Nanobody design on a lysine-lined helix of 4-oxalocrotonate tautomerase

The target is 4-oxalocrotonate tautomerase from Marinomonas mediterranea, and the site poses a mixed chemical problem. One helix offers valine and threonine side chains that want greasy, well-fitted partners, but arginine and lysines are set among them and want acids or hydrogen bonds. Nearby loops add prolines, more lysines and an aspartate. A binder must satisfy both kinds of surface without burying an unpaired charge. The binder here is a nanobody. All structures and binding outcomes below were computed with a model, and none was measured.

Target sequence: MPLVRIYVDQTRSDAETASLSNTLQECLVSDFNVPRDDQFHIIHKLDRTQRTINTSYAMPKGKQRSNDWILIEITGGKPRLKEMKARFYKVAATKISVALNIDPADIMFVLSHNHIEDWSFSHGDIATLPKEA

Starting nanobody: QVQLQESGGGLVQAGGSLRLSCAASGSISDGDVVGWYRQAPGKQREFVAISHKGKTVYAGSVKGRFTISRDNAKNTVYLQMNSLEPEDTAVYYCNVLTPKDDYWGQGTQVTVSA

In silico complex, binder last:
Amino acid sequence: MPLVRIYVDQTRSDAETASLSNTLQECLVSDFNVPRDDQFHIIHKLDRTQRTINTSYAMPKGKQRSNDWILIEITGGKPRLKEMKARFYKVAATKISVALNIDPADIMFVLSHNHIEDWSFSHGDIATLPKEA
Amino acid sequence: QVQLQESGGGLVQAGGSLRLSCAASGSISDGDVVGWYRQAPGKQREFVAISHKGKTVYAGSVKGRFTISRDNAKNTVYLQMNSLEPEDTAVYYCNVLTPKDDYWGQGTQVTVSA
């Protein structure tokens, strides 16, 4: 059920954002057991007037965010264990950094969750638990 | 259960070169993320180079001087380090990130003298 919003610098190409989206989906499948076809990603390309970011907050000493900063905002349909989230952040940041040739320092996640009944995929129907593929 | 063993570290003069090797006890596939990290005394561990599906990323301080590579047939990851500087002195760790687990080697010391 994850709805994903991906915010990137305006200079990112469509090929790069597609690669990011597909890399992220592979991580959602492997670490969060998301069905492969459950991919709902919205890409936002931002210019400098659309963001204000601190380059050092909550960073290791001497490390800074750059203009390559990426925010990945995920709304899931259920809570997940801390250990699963910790592994997911590491795996996804590492794979996305390689896919886009950026420092993993520039990748930020925010994960939230609601309940299956908070979703309507189509026709105004309330969502039910997904079946195994 | 993959075990990683680094080798190739040692003492070298500034401007010199070293090649680090990381032997894995199990199979490494193109889908696995391989990397090198380093930790200098009194500092946090930092990434040096990461490779996944034929693509690579390098820390800015080593770009153009270091090259990560892998030989999946030999289950080995390499780090070629050229134009070494005293600031490169650290313990270097091999990392393999698989779908199941995150594996680390024990580290190899690299010391670059002025």

Numbering runs sequentially along each chain, not by an antibody scheme. In the starting pose, V33 (CDR1), I50 and V57 (CDR2) and L97 (CDR3) covered target residues V91, T94, K95, V98 and N101. D102 (CDR3) formed a salt bridge with target K90, the backbones of T98 and P99 hydrogen-bonded to target R87, and framework residues Q44 and F47 met P60, D103 and P104.

The first variant carried I50L and L97I. I50 had lain against target T94 and V98, and L97 against V91 and T94. The modelled interaction got stronger, and both substitutions were carried forward. L50 kept its neighbors, while I97 touched K90 and T94. These are swaps between side chains of equal size, so a subtle change in fit is the likely reason, and the pair cannot be divided.

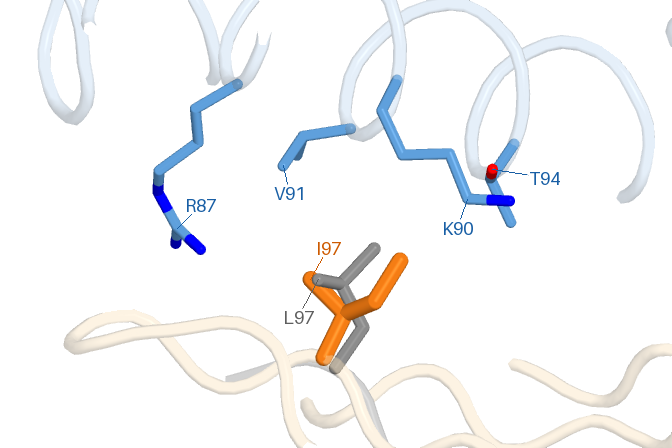
Close-up of L97I, with the old side chain gray, the new one orange and target residues R87, K90, V91 and T94 blue. In every panel, a dashed line is a polar contact in that particular model; only those that persist from model to model count as bonds in the text.

Next came K55Q with I97L. K55, in CDR2, made only light contact with target V98 and A99, and I97 sat on K90 and T94. The pair was predicted to be severely damaging, so the current lead stood. The model could not place this variant reliably, so its contacts are unknown. Q55 lacks the lysine's charge, but nothing here shows which substitution did the harm.

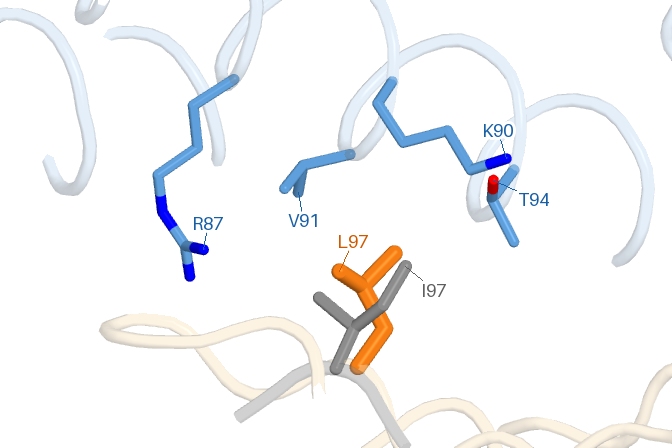
Close-up of I97L beside target residues R87, K90, V91 and T94.

V57Q and D102Y were then tried together. V57 rested against target V98 and N101, and D102 by now only grazed R87 and K90. The calculation strongly disfavored the variant, which was dropped, and gave no dependable pose. The likely cost is a polar side chain facing V98, an acid lost beside two basic residues, or both.

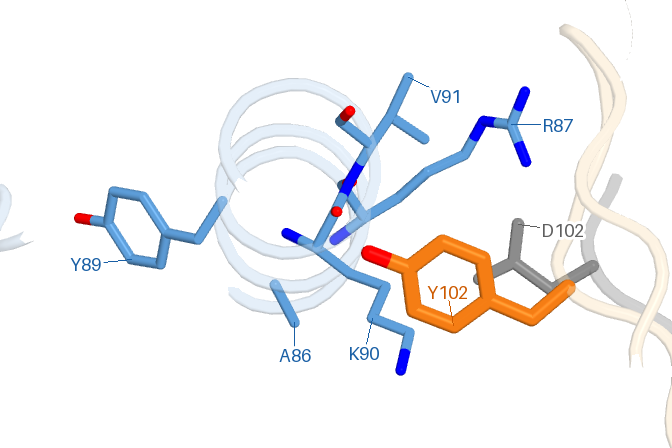
D102Y laid onto the earlier design's pose, with target residues A86, R87, Y89, K90 and V91.

Another variant combined L50I and I97V, at the residues covering target T94 and V98, and K90 and T94, respectively. It was expected to be a much weaker binder, and the current lead was kept. No trustworthy contacts emerged. Valine is smaller than isoleucine, so lost hydrophobic cover at 97 may have contributed, though L50I changed alongside it.

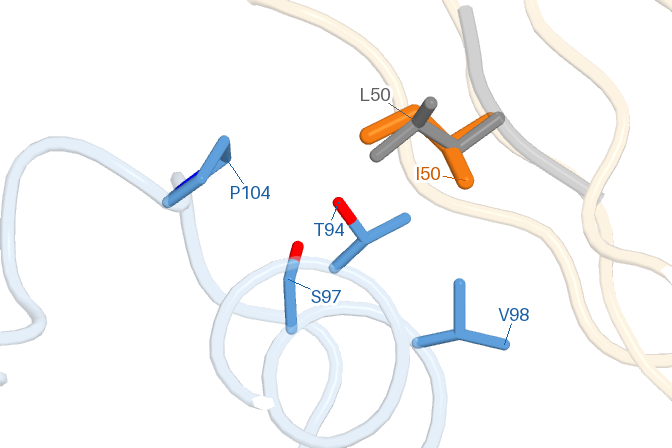
Close-up of L50I beside target residues T94, S97, V98 and P104.

T98E and D101Q altered two CDR3 residues whose backbones both hydrogen-bonded to target R87. The modelled interaction got weaker, and neither substitution was kept. E98 retained its backbone bond, whereas Q101 was left with only slight contact with R87. That missing bond fits the result, but the two effects were not separated.

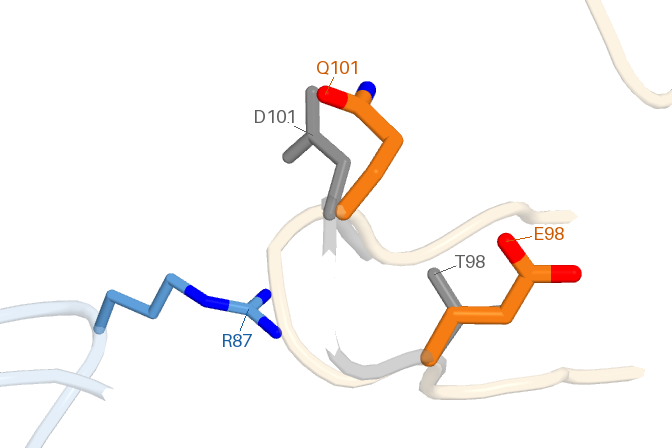
Close-up of T98E and D101Q beside target residue R87.

V57A tested a smaller side chain on its own where V57 met target V98 and N101. It was predicted to be damaging, though not drastically, and V57 stayed. A57 reached N101 but no longer V98, and the backbone bond from D101 to R87 also disappeared. Lost hydrophobic surface is the simplest explanation.

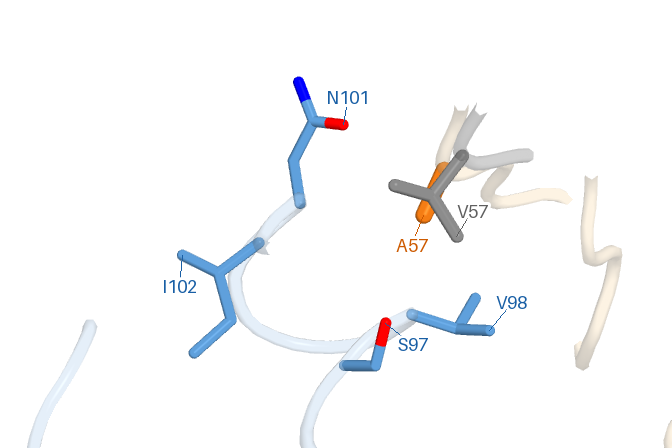
Close-up of V57A beside target residues S97, V98, N101 and I102.

G31E and I97E brought in two acids. G31, in CDR1, lightly touched target K95, while I97 covered K90 and T94. The calculation disfavored this variant heavily, and the current lead was unchanged. The pose was too uncertain to read. Lysines nearby might seem to invite acids, but E97 also gives up a hydrophobic side chain, a plausible cost that the pairing leaves unproven.

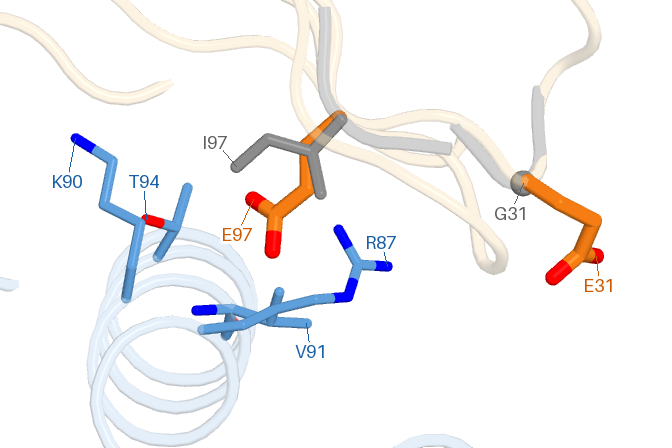
I97E and G31E laid onto the earlier design's pose, with target residues R87, K90, V91 and T94.

V33Y and N95E came next. V33 lay against target T94 and K95, and N95, in CDR3, had only slight contact with K90. The variant was favored by the calculation and became the current lead with both substitutions. Y33 spanned T94, K95 and V98, and E95 formed a salt bridge with K90. K55 gained contact with V98 as H52 lost K95. A larger aromatic surface and a new charge pair probably both helped, in unknown shares.

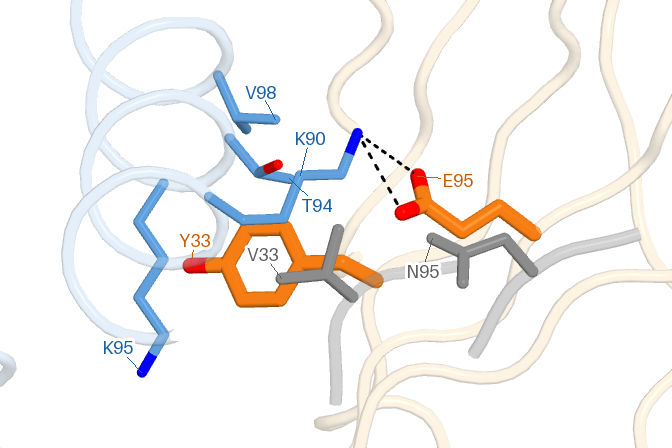
Close-up of V33Y and N95E beside target residues K90, T94, K95 and V98.

D102E kept the negative charge but lengthened the side chain at a residue lightly touching target R87 and K90. The variant was expected to be a weaker binder, so D102 remained. E102 lay against K90 and no longer met R87. The contacts do not clearly explain the loss, though the change in length evidently mattered to the model.

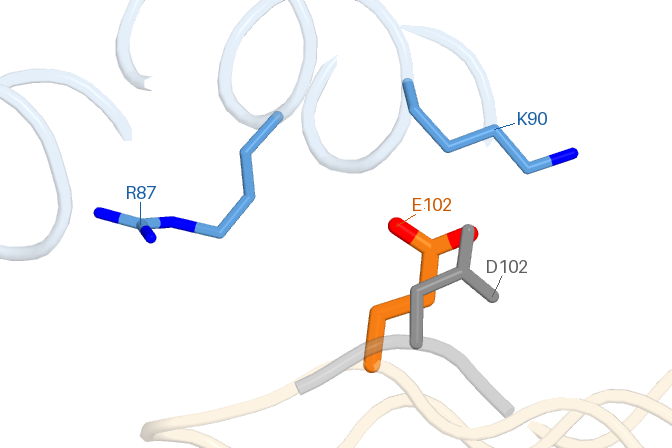
Close-up of D102E beside target residues R87 and K90.

L50Y placed an aromatic, polar side chain where L50 met target T94 and V98. Its modelled interaction was weaker, and L50 was retained. This happened even though Y50 gained hydrogen bonds to K90 and T94 and touched S97, V98 and P104 as well. The contacts do not account for the result, a reminder that more contacts need not mean better predicted binding.

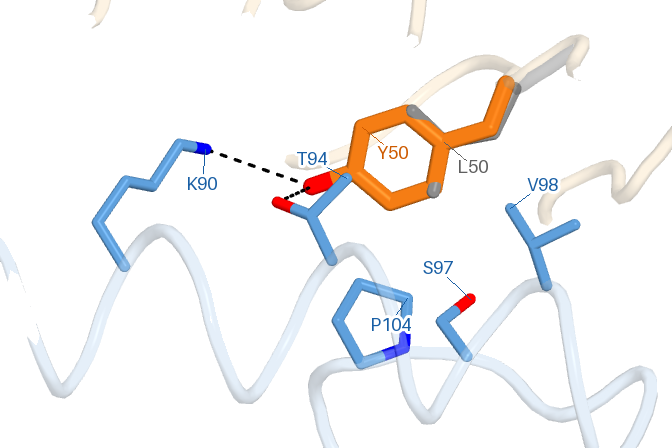
Close-up of L50Y beside target residues K90, T94, S97, V98 and P104.

Y33F removed the hydroxyl from the tyrosine over target T94, K95 and V98, while L50S shrank the residue over T94 and V98. Together they were predicted to be highly damaging and were discarded. The model gave no settled pose. Replacing leucine with small, polar serine should cost hydrophobic contact, but the hydroxyl's share remains unknown.

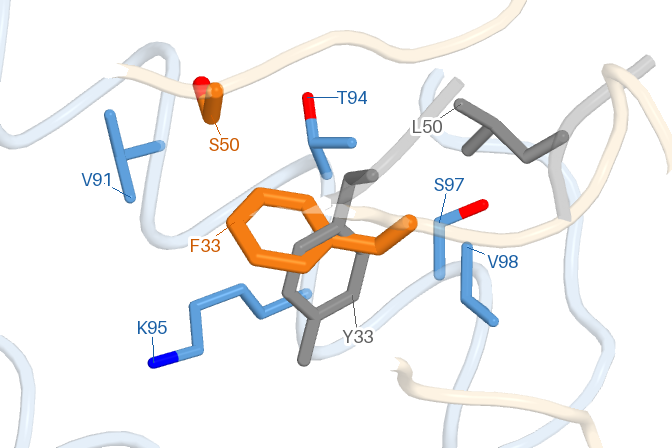
Close-up of Y33F and L50S beside target residues V91, T94, K95, S97 and V98.

E95G, made alone, removed the side chain that formed the salt bridge with target K90. A much weaker binder was expected, and E95 stayed. The variant had no reliable pose. Losing the charge pair is the likely reason, although glycine can also loosen a loop.

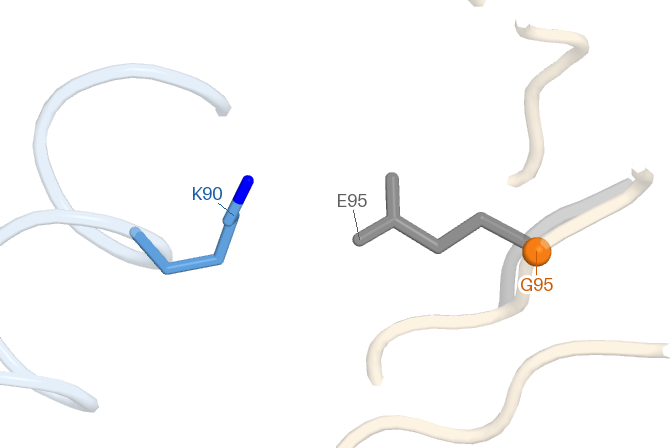
Close-up of E95G beside target residue K90.

Y33W and L50E changed the tyrosine over target T94, K95 and V98 and the leucine over T94 and V98. The calculation came out strongly against the pair, and the current lead held. Its contacts could not be assigned. A charge in place of leucine beside V98 is a likely liability, while the effect of the larger tryptophan cannot be isolated.

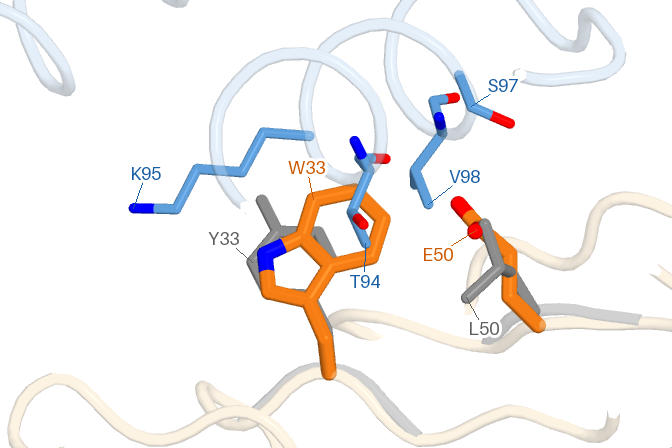
Y33W and L50E laid onto the earlier design's pose, with target residues T94, K95, S97 and V98.

L50I was paired with A59T. L50 covered target T94 and V98, and A59, in CDR2, was just within reach of K63 and D103. The variant was predicted to be tolerated, with essentially no change, and was not adopted. I50 kept the same neighbors, and T59 gained hydrogen bonds to K63 and D103. Those bonds brought no net predicted benefit, perhaps because these contacts are exposed to water.

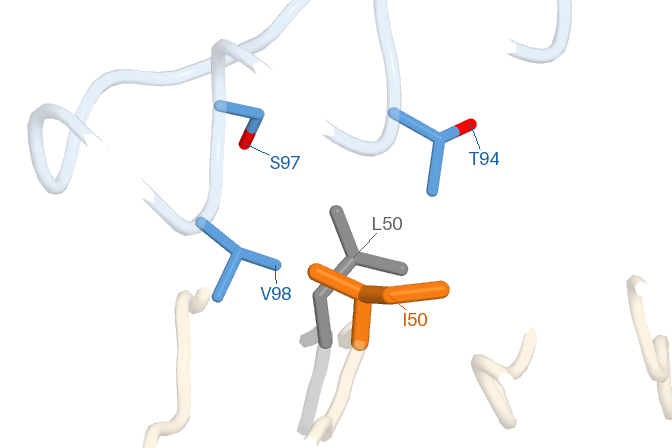
Close-up of L50I beside target residues T94, S97 and V98.

I97L, now on its own, changed the shape of the side chain resting on target K90 and T94. The substitution was predicted to be advantageous, and L97 entered the current lead. It met V91 and T94 instead, so trading lysine contact for a hydrophobic neighbor is a reasonable explanation.

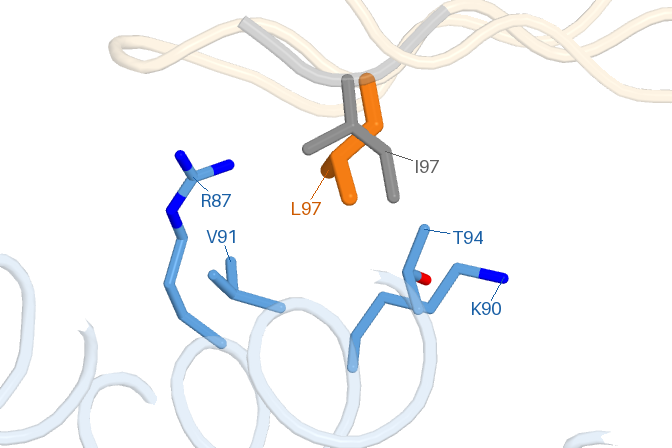
Close-up of I97L beside target residues R87, K90, V91 and T94.

Y33V and L50I together reduced the aromatic contact with target T94, K95 and V98 and reshaped the leucine over T94 and V98. The modelled interaction became far weaker, and both changes were rejected. No firm pose resulted. Since L50I had been tolerated alongside A59T, suspicion falls on the lost tyrosine, without proof.

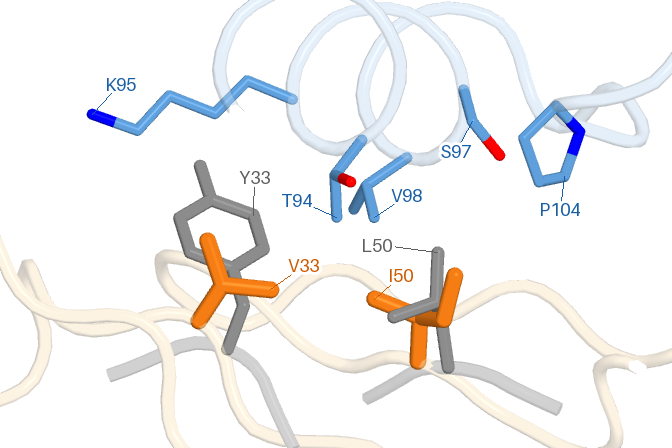
Close-up of L50I and Y33V beside target residues T94, K95, S97, V98 and P104.

Y33V was also joined to V57A, trimming the tyrosine together with a valine that now touched target V98, N101 and I102. This variant, too, was predicted to be severely damaging, and the current lead was kept. Its pose was unreliable. Both substitutions remove hydrophobic surface, which fits the outcome, but their shares cannot be separated.

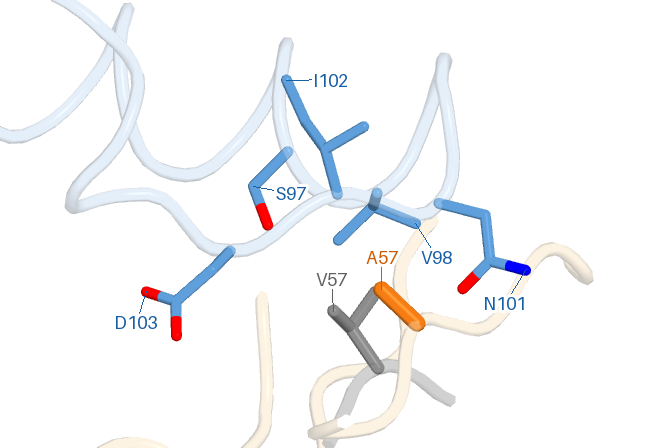
Close-up of V57A beside target residues S97, V98, N101, I102 and D103.

The overall best design is therefore the one that gained L97. It differs from the starting nanobody by V33Y, I50L and N95E, with position 97 back to its original leucine, and is predicted to bind far more strongly than the start.

Best design: QVQLQESGGGLVQAGGSLRLSCAASGSISDGDYVGWYRQAPGKQREFVALSHKGKTVYAGSVKGRFTISRDNAKNTVYLQMNSLEPEDTAVYYCEVLTPKDDYWGQGTQVTVSA

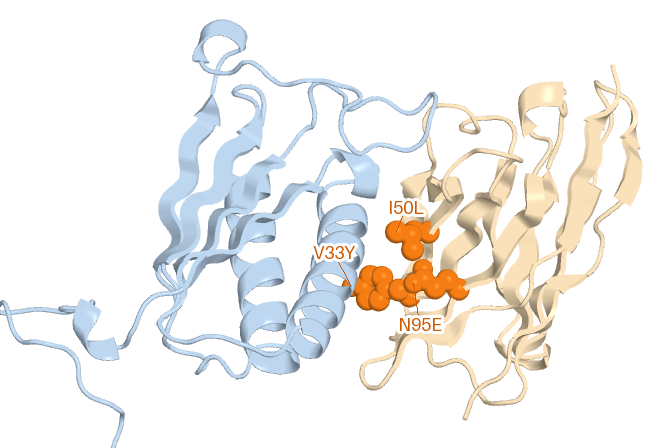
The whole complex, with the target pale blue, the binder pale orange and the side chains that differ from the start shown as orange spheres.

For this target, the predictions favor a hydrophobic core flanked by well-placed acids. Position 33 favors tyrosine over T94, K95 and V98; every variant that replaced it fared much worse, though always with a second change. Position 50 wants a medium-sized aliphatic side chain against T94 and V98. Leucine served well and isoleucine was tolerated in one pairing, while tyrosine was disfavored alone, and serine and glutamate appeared only in failing pairs. Valine at 57 is favored over alanine, and glutamine there is suspect. Leucine at 97 suits V91 and T94 in the improved design, whereas valine and glutamate did poorly in combinations.

Among the charged positions, E95 is worth keeping for its salt bridge with K90, and D102 is better left as aspartate, since even glutamate was disfavored. K55 also merits caution, because its only replacement came in a failing pair. The backbone bonds from T98 and P99 to R87 persist in the best design, so changes nearby should preserve the loop's shape. Y37, K43, Q44 and F47 complete the modelled interface through K90, K61, P60, D103 and P104, but they were never varied, so their importance remains untested. Above all, avoid trading hydrophobic cover for charge, or counting new contacts as proof of a better binder.